# Fitting a nanobody to an arylesterase

How can a binder cover a patch that mixes oily side chains with charges of both signs? This site on an arylesterase from a bioreactor metagenome sets leucines, prolines and tyrosines among acidic and basic residues, which are costly to strip of water without a partner.

Target sequence: MSDDIRGVVDAMQLKNITLGGHSTGGGIAVRYMARHKEHGVSRLALFAAAAPSLIQRPYFPYGLSKQAVLDIIRGTYEDRPLMLQNFGNMIFHNYVTPGISDWIFTLGLEASSWATAAVANTWLDEEALFGDLETIQVPTLILHGLDDRVCLYPLALAQKKGIKNARLVPFESCGHFLFYDQSERFNKELMQFIEE

Starting nanobody: QVQLVESGGGLVQAGGSLRLSCAASGFTFSRQAMYWYRQAPGKEREWVAAILSDDDFAEYADSVKGRFTISRDNAKNTVYLQMNSLKPEDTAVYYCYVRLSGKYWGQGTQVTVSA

Computed backbone of the complex, before any changes:
């Protein structure tokens, strides 16, 4: 996935961009920065990013258990609508209208079970992100909800620890979709960072 | 039976110092990030500091940076908050916190900073 980002950057001749990534997209962005040596990117922005690891490991005690990830993989084949409803219940801190909830659920149904399983398997296998964080030299903004139930807040602390030039902005009373839960603050922090 | 027990609060004059302790039990302390929060009268509970388990990396709210230091002793299952240069605005009940499968709070310890 990070190599596809490089293809876009090269095809569009992008320079001095701010690369942003949310959740799994944050992990992809971190991987891009390390693999492509920050090519074309002058700033990194991470929003509830799934880095350095979404799962618990002997040396990293934060995140989902391996069994929880295996249950997601099983659930997407056995009862994908239920798996998606359960995930939706985890991502928002604030009440959402049934219309927004249904819309996001419908978007989730459009992805294949195979693609969902493939992404979840990368969470189990990927260990490169621990080292990748330490290679990042550009100014980096980390926005993370303290009540995030998908990417636990210690992941943001680990990002701040690993990235030399990072600023961590905690979002109190905020879950995984911080651009929804606290959209005004999210936009303000991001715009200020881009303009610096 | 997750338990978090804070101690070390009290009355102190502005400019003074206090050290809070939080004794933890009922979970594997050495594998968890630990947090301090506070709640001033009539205000919402706010985050103060956090510390990782694996190398004592710590972060602070802007209002306390440079004055407060969070630390931990994994052998004693205890997290500390050293509070220096205290201001009346620091008056609050201070809570120890851990996130496991759920949210777990201590009962809190009162810190009162007089002018």
């Amino acid at each position: 996935m990070s190599d596809d980002i490089r293809g876009v950057v090269d095809a569009m001749q992008l320079k001095n961009i701010t690369l942003g990534g949310h959740s799994t997209g944050g992990g992809i962005a971190v991987r891009y920065m390390a693999r492509h040596k920050e090519h074309g990117v002058s700033r990194l922005a991470l929003f509830a990013a799934a880095a350095p690891s979404l799962i618990q490991r002997p040396y990293f005690p934060y995140g989902l258990s391996k069994q929880a990830v295996l249950d997601i993989i099983r659930g997407t084949y056995e009862d994908r609508p239920l798996m998606l409803q359960n995930f939706g219940n985890m991502i928002f801190h604030n009440y959402v209208t049934p219309g927004i909830s249904d819309w996001i659920f419908t978007l989730g149904l459009e992805a294949s079970s195979w693609a969902t399983a493939a992404v979840a398997n990368t969470w189990l296998d990927e260990e490169a992100l621990f080292g990748d964080l330490e290679t990042i030299q550009v100014p980096t903004l980390i926005l993370h909800g303290l009540d995030d139930r998908v990417c636990l807040y210690p992941l943001a602390l680990a990002q701040k620890k690993g990235i030399k030039n990072a600023r961590l902005v905690p979002f109190e009373s905020c879950g995984h979709f911080l651009f929804y839960d606290q959209s005004e603050r999210f936009n303000k922090e991001l715009m200020q960072f881009i303009e610096e | 039976q997750v338990q978090l027990v804070e101690s070390g609060g009290g009355l102190v004059q502005a400019g003074g110092s206090l050290r809070l302790s939080c004794a933890a039990s009922g979970f594997t302390f050495s594998r968890q990030a630990m947090y301090w929060y506070r709640q001033a009268p009539g205000k919402e509970r706010e985050w103060v500091a956090a510390i990782l388990s694996d190398d004592d990396f710590a972060e602070y709210a802007d209002s306390v940076k440079g004055r407060f230091t969070i630390s931990r002793d994994n052998a004693k299952n205890t997290v500390y908050l050293q509070m220096n240069s205290l201001k009346p605005e620091d008056t609050a009940v201070y809570y120890c916190y851990v996130r496991l499968s759920g949210k777990y709070w201590g009962q809190g310890t009162q810190v009162t900073v007089s002018a």

All structures and outcomes here are computed, and none is an experimental measurement. Numbering is sequential along each chain, not by an antibody scheme. Each trial mutates the running best, initially the starting nanobody.

## Ser53Val and Asp54Gln

In CDR2, Ser53 hydrogen-bonds to target Tyr62 through both backbone and side chain, while Asp54 grazes target Tyr59 and Lys161. Would these mutations strengthen the binder's grip?

Prediction: No, they weaken it greatly. No reliable pose emerges, and neither mutation can be blamed alone.

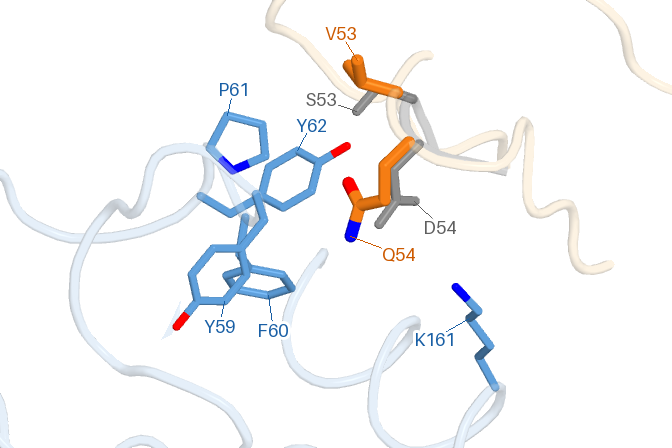
Ser53Val and Asp54Gln near target Tyr59, Tyr62 and Lys161, with old side chains gray, new ones orange and target residues blue. Only one of the repeated predictions is pictured each time, with dashes for its possible hydrogen bonds; the text follows the consensus of the predictions, so the two can differ.

## Tyr35Met and Arg99Glu

Tyr35 in CDR1 rests against target Tyr153, and Arg99 in CDR3 lies near the similarly charged target Arg149. Is this pair a help, a hindrance or neither?

Prediction: A hindrance. The binder's placement becomes uncertain. Losing aromatic packing may outweigh any relief of repulsion.

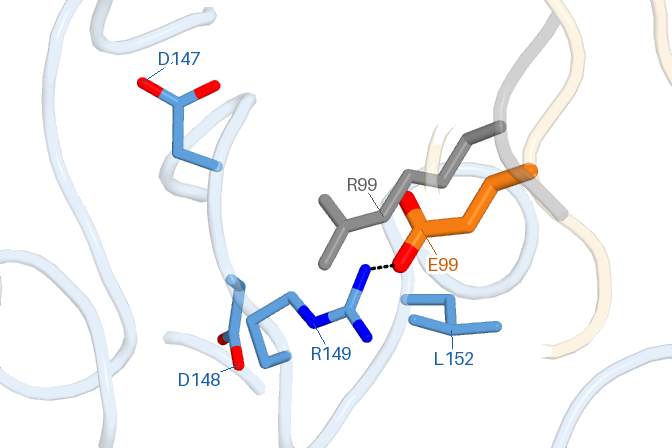
Arg99Glu near target Asp147 and Arg149.

## Tyr35Met and Ala50Leu

Tyr35 contacts target Tyr153, while Ala50 in CDR2 just reaches target Leu157. Does this variant become less sticky?

Prediction: Yes, much less sticky, with no dependable pose. Leucine may crowd the interface, compounding the loss of the ring.

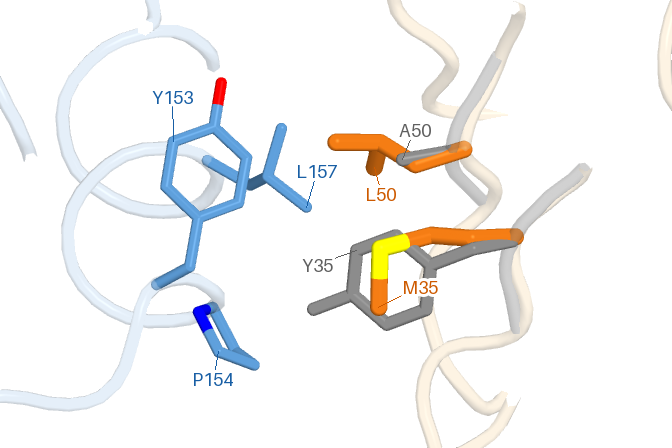
Tyr35Met and Ala50Leu laid onto the earlier pose, beside target Tyr153, Pro154 and Leu157.

## Ala33Leu and Phe57Tyr

Ala33 in CDR1 meets target Pro154, and Phe57 in CDR2 lies across target Leu157, Lys160 and Lys161. Would enlarging both tighten the grip?

Prediction: No, it loosens sharply. No convincing complex forms. Either leucine's bulk or the added hydroxyl could be hard to accommodate.

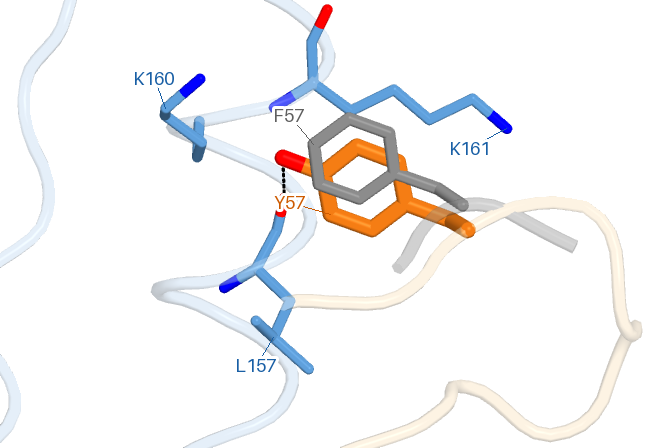
Phe57Tyr beside target Leu157, Lys160 and Lys161.

## Ala33Val

Ala33 offers target Pro154 a single methyl group. Does valine help, hinder or do neither?

Prediction: It hinders severely, leaving no trustworthy pose. A branched side chain may fit poorly in the interface as it is arranged here.

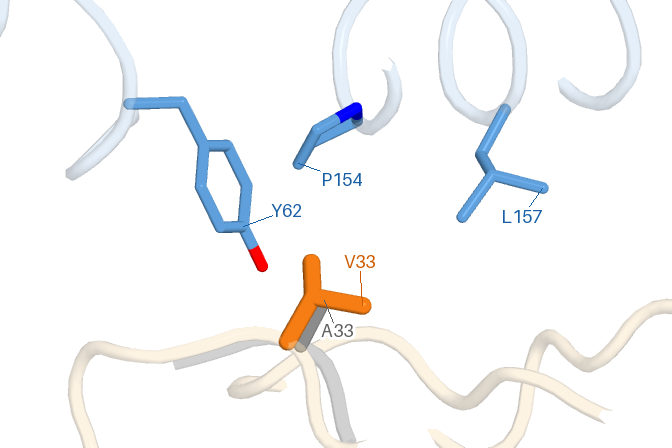
Ala33Val beside target Tyr62, Pro154 and Leu157.

## Arg31Tyr and Glu59Gln

Arg31 in CDR1 touches target Pro61 and hydrogen-bonds to the target backbone at Arg57 and Pro58. Glu59 in CDR2 contacts target Leu157 and forms a salt bridge with target Lys160. Does replacing both cost stickiness?

Prediction: Yes, a great deal. The pose is unresolved, plausibly because two polar anchors go at once.

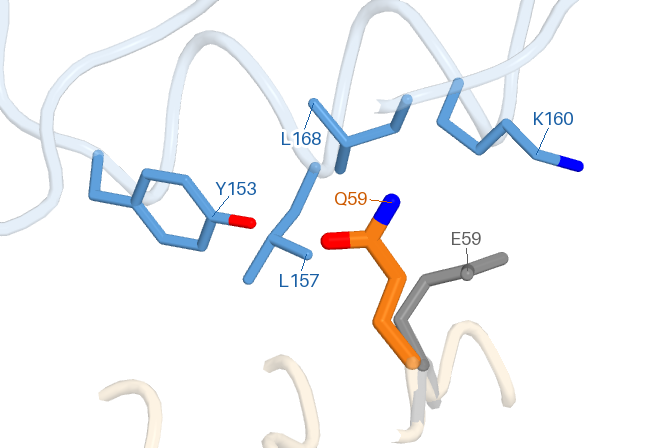
Glu59Gln laid onto the earlier pose, near target Leu157 and Lys160.

## Ser53Ala

Ser53 hydrogen-bonds to target Tyr62 through its hydroxyl and its backbone. Would removing the hydroxyl strengthen binding?

Prediction: Yes, and this becomes the running best. Ala53 keeps the backbone bond and nestles against target Tyr62. The hydroxyl's bond may not have repaid the cost of shedding water.

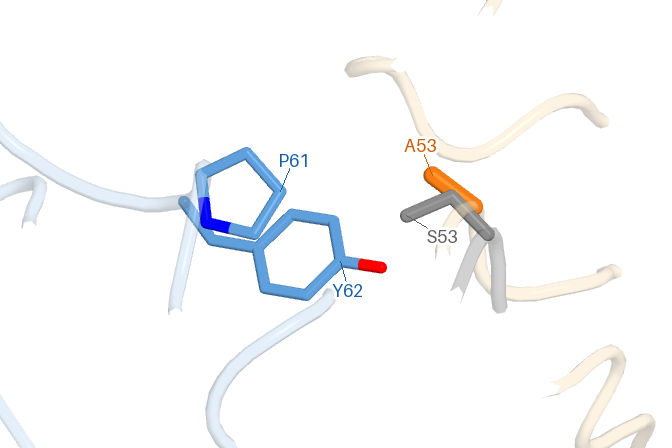
Ser53Ala beside target Pro61 and Tyr62.

## Arg31Lys and Ala53Trp

Arg31 now leans on target Pro61, and Ala53 on target Tyr62. What is your verdict: help, hindrance or neither?

Prediction: A major hindrance, with no settled pose. Tryptophan is probably too large where the backbone approaches so closely, though lysine may contribute.

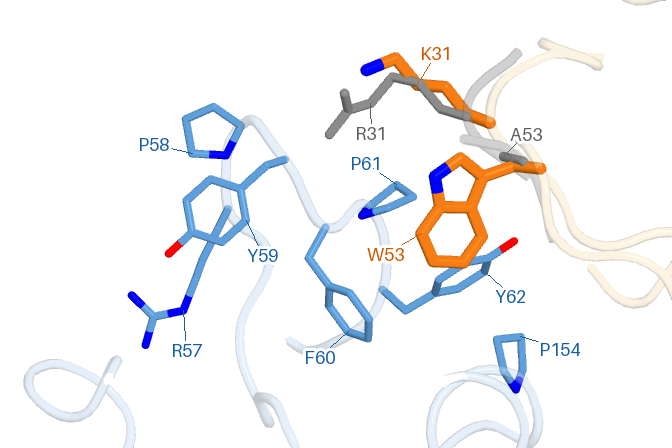
Arg31Lys and Ala53Trp near target Pro58, Pro61 and Tyr62.

## Leu52Val and Arg99Lys

Leu52 in CDR2 spans target Tyr62, Pro154 and Leu157, while Arg99 sits near target Arg149. Does the binder become less sticky?

Prediction: Yes, far less. It adopts a different pose, with Val52 against target Leu146 and Tyr153, and Lys99 against target Tyr95 and Ser173. Valine may be too short to hold the original arrangement, but its effect is not isolated.

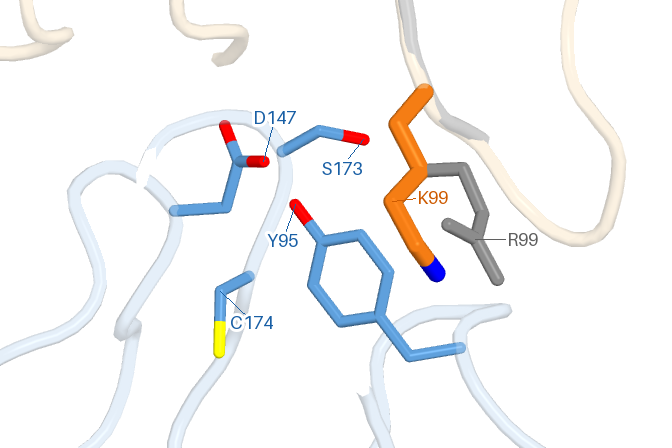
Arg99Lys near target Tyr95 and Ser173, with the old binder laid onto the new pose.

## Asp55Gly and Tyr97Asn

Asp55 in CDR2 forms a salt bridge with target Lys161, and Tyr97 in CDR3 brushes target Asp147. Would these mutations improve the grip?

Prediction: Yes, and both join the running best. Neither new residue keeps a steady contact, but binder Asp56 takes over the bridge to target Lys161. Binder Arg99 leaves target Arg149 and hydrogen-bonds to the backbone of target Leu146. The benefit may therefore come from loop rearrangement.

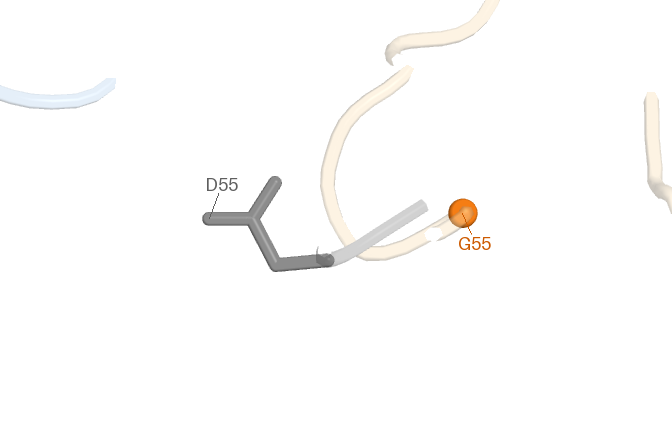
Asp55Gly with the old binder laid onto the new pose and no target residue close enough to draw.

## Arg31Tyr and Lys103Ser

In this design, Arg31 touches target Pro61 and bonds to the target backbone at Arg57 and Pro58. Lys103 in CDR3 pairs with target Asp147. Do the replacements help, hinder or do neither?

Prediction: They hinder. Tyr31 keeps only the proline contact, and Ser103 has no steady partner. Binder Ala50 and Arg99 gain packing against target Leu157 and Leu146 respectively, apparently too little to replace the polar bonds.

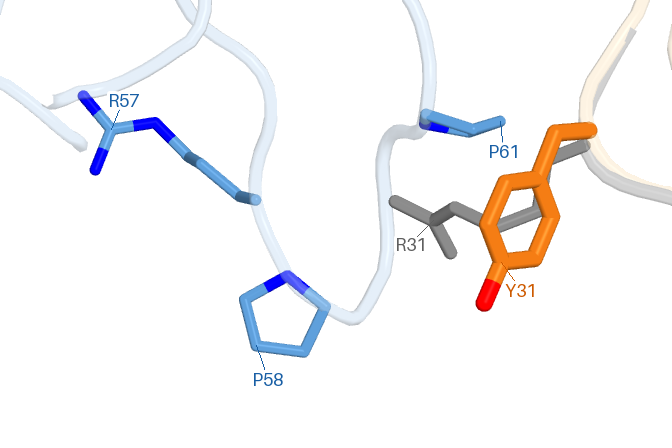
Arg31Tyr beside target Arg57, Pro58 and Pro61.

## Arg31Trp

Arg31 engages the target loop at Arg57, Pro58 and Pro61. Is the binder less sticky with tryptophan there?

Prediction: Yes, less sticky. Trp31 only skims target Pro61 and Tyr62, although binder Arg99 gains contact with target Leu146. A rigid ring seems to follow this loop less well than arginine does.

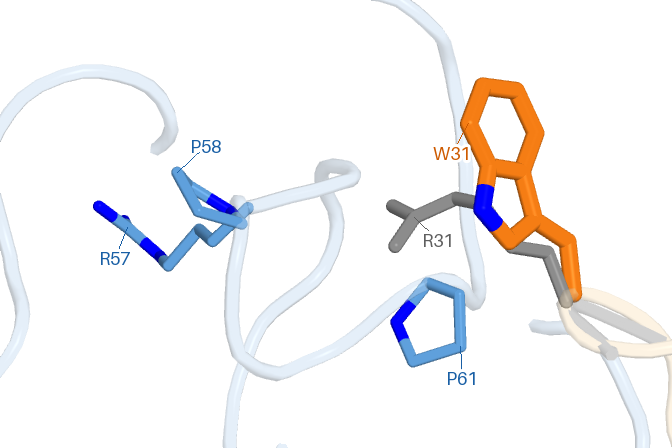
Arg31Trp beside target Arg57, Pro58 and Pro61.

## Ala53Leu and Asp56Ser

Ala53 sits against target Tyr62, and Asp56 in CDR2 bridges to target Lys161. Would this pair strengthen binding?

Prediction: No, it weakens binding greatly, and no clear pose remains. Crowding by leucine, the lost charge pair or both could be responsible.

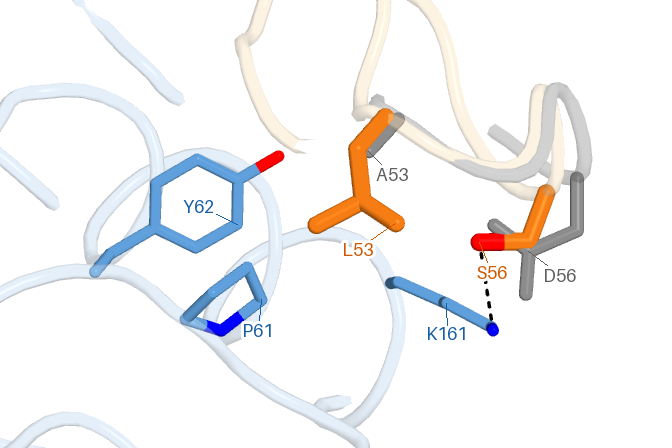
Ala53Leu and Asp56Ser near target Tyr62 and Lys161.

## Ala33Val and Arg99Asp

Ala33 now only grazes target Tyr62 and Pro154. Arg99 bonds to the backbone of target Leu146 and pairs with target Asp147. Is this combination a help, a hindrance or neither?

Prediction: A help, and both mutations enter the running best. Val33 contacts target Tyr62, Pro154 and Leu157, while Asp99 forms a salt bridge with target Arg149. Binder Leu52 gives up target Pro154, and binder Phe57 gives up target Leu157. Since valine alone harmed the starting design, its fit probably depends on Asp99 or the intervening mutations.

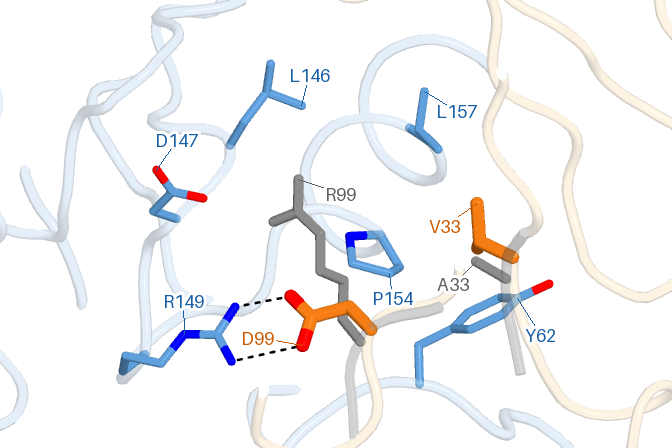
Ala33Val and Arg99Asp with target Tyr62, Arg149, Pro154 and Leu157.

## Arg31Lys and Leu52Ile

Arg31 rests on target Pro61, and Leu52 on target Tyr62 and Leu157. Do these conservative mutations reduce stickiness?

Prediction: Yes, they reduce it. Lys31 keeps the proline contact, but Ile52 reaches only target Leu157. Losing contact with the tyrosine may explain the decline.

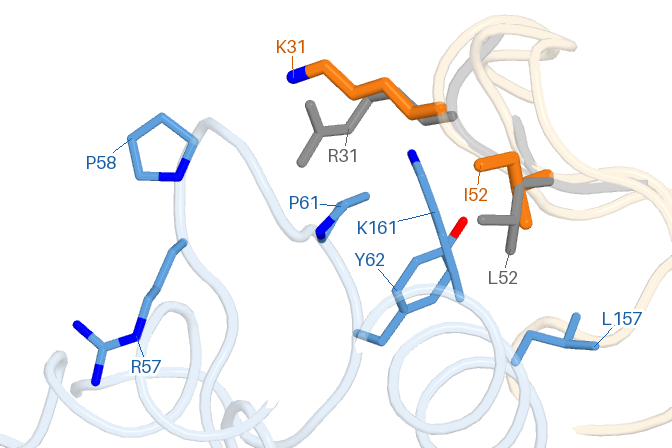
Arg31Lys and Leu52Ile near target Pro61, Tyr62 and Leu157.

## Arg31Tyr and Tyr35Asp

Arg31 meets target Pro61, and Tyr35 meets target Tyr153. Would these mutations firm up the grip?

Prediction: No, it becomes far weaker, with no credible pose. Putting a charge in place of aromatic packing is one likely cost.

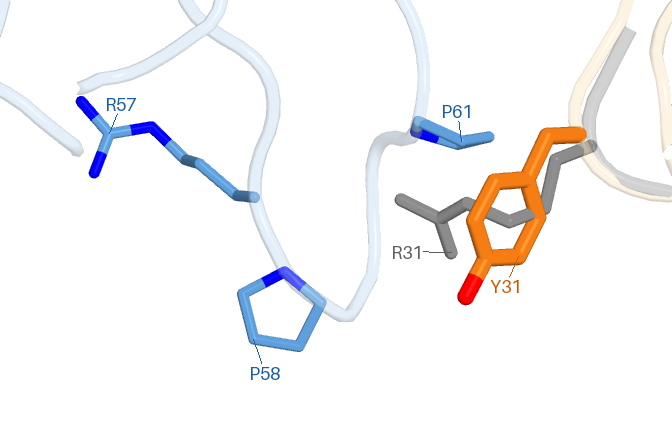
Arg31Tyr near target Arg57, Pro58 and Pro61.

## Tyr35Asn and Asp54Gln

Tyr35 lies against target Tyr153, while Asp54 scarcely reaches target Tyr62. Help, hindrance or neither?

Prediction: A large hindrance. Neither new residue holds a contact, and binder Asp99 loses its bridge to target Arg149, though binder Tyr37 now meets target Leu146. The missing ring may have supported neighboring interactions.

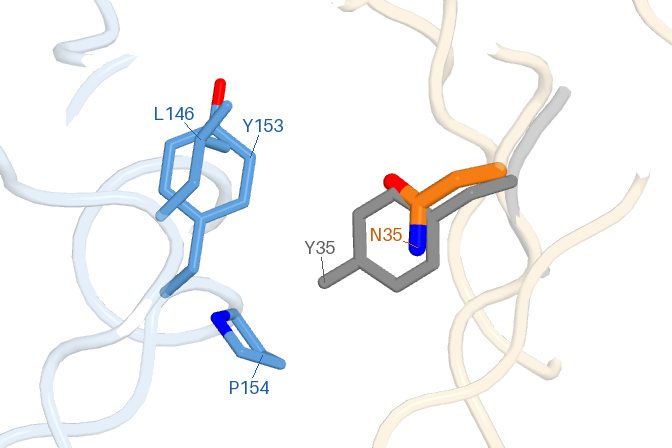
Tyr35Asn near target Leu146, Tyr153 and Pro154.

## Tyr35Phe and Phe57Lys

Tyr35 touches target Tyr153, and Phe57 lies along target Lys160 and Lys161. Is this variant less sticky?

Prediction: Yes, much less, and its placement is uncertain. A lysine beside two target lysines suggests repulsion, but the missing hydroxyl may also matter.

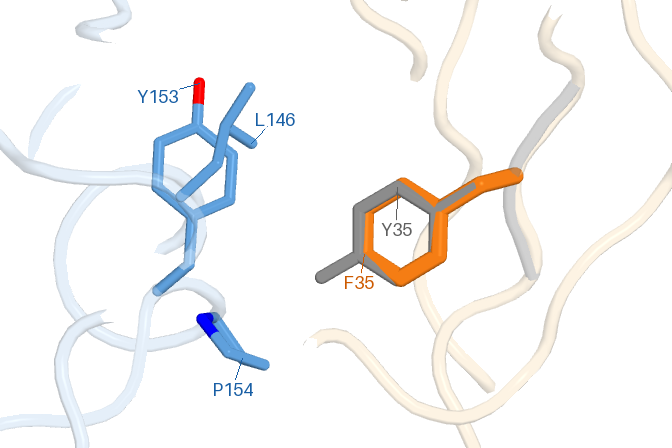
Tyr35Phe laid onto the earlier pose, near target Leu146, Tyr153 and Pro154.

## Ala33Val, Ser53Ala, Asp55Gly, Tyr97Asn and Arg99Asp together

The overall best design carries these five mutations and is predicted to bind far better than the start.

Final sequence: QVQLVESGGGLVQAGGSLRLSCAASGFTFSRQVMYWYRQAPGKEREWVAAILADGDFAEYADSVKGRFTISRDNAKNTVYLQMNSLKPEDTAVYYCNVDLSGKYWGQGTQVTVSA

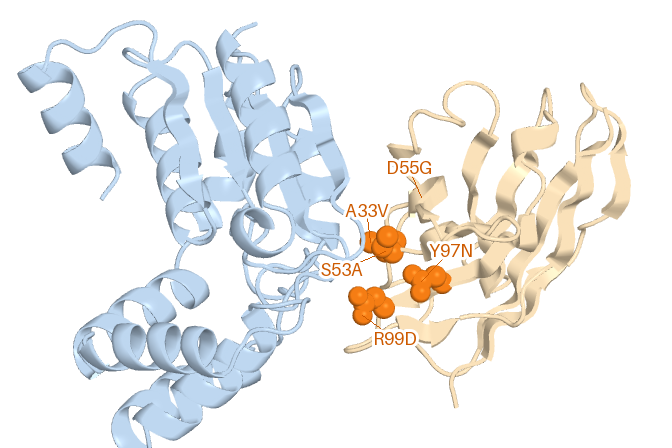
The final complex, with the target pale blue, the binder pale orange and side chains that differ from the start as orange spheres.

## What this target wants

The predictions favor closely fitted nonpolar side chains around target Tyr62, Pro154 and Leu157: alanine at binder position 53, leucine at 52 and, in the final context, valine at 33. Binder aromatics extend the interface, with Tyr35 on target Tyr153 and Phe57 along target Lys160 and Lys161. Framework Trp47, never varied, covers target Leu146, Pro170 and Glu172. Arginine remains the preferred residue at binder position 31, beside target Pro61.

Around this packing, the predictions favor complementary charges. Binder Asp56, Glu59, Asp99 and Lys103 pair with target Lys161, Lys160, Arg149 and Asp147 respectively.

They disfavor larger side chains at binder position 53, rings at 31, valine or isoleucine at 52, replacing Tyr35 or Phe57, and removing a salt bridge that no neighbor takes over. Most of these cautions come from paired mutations, so each residue's share remains uncertain.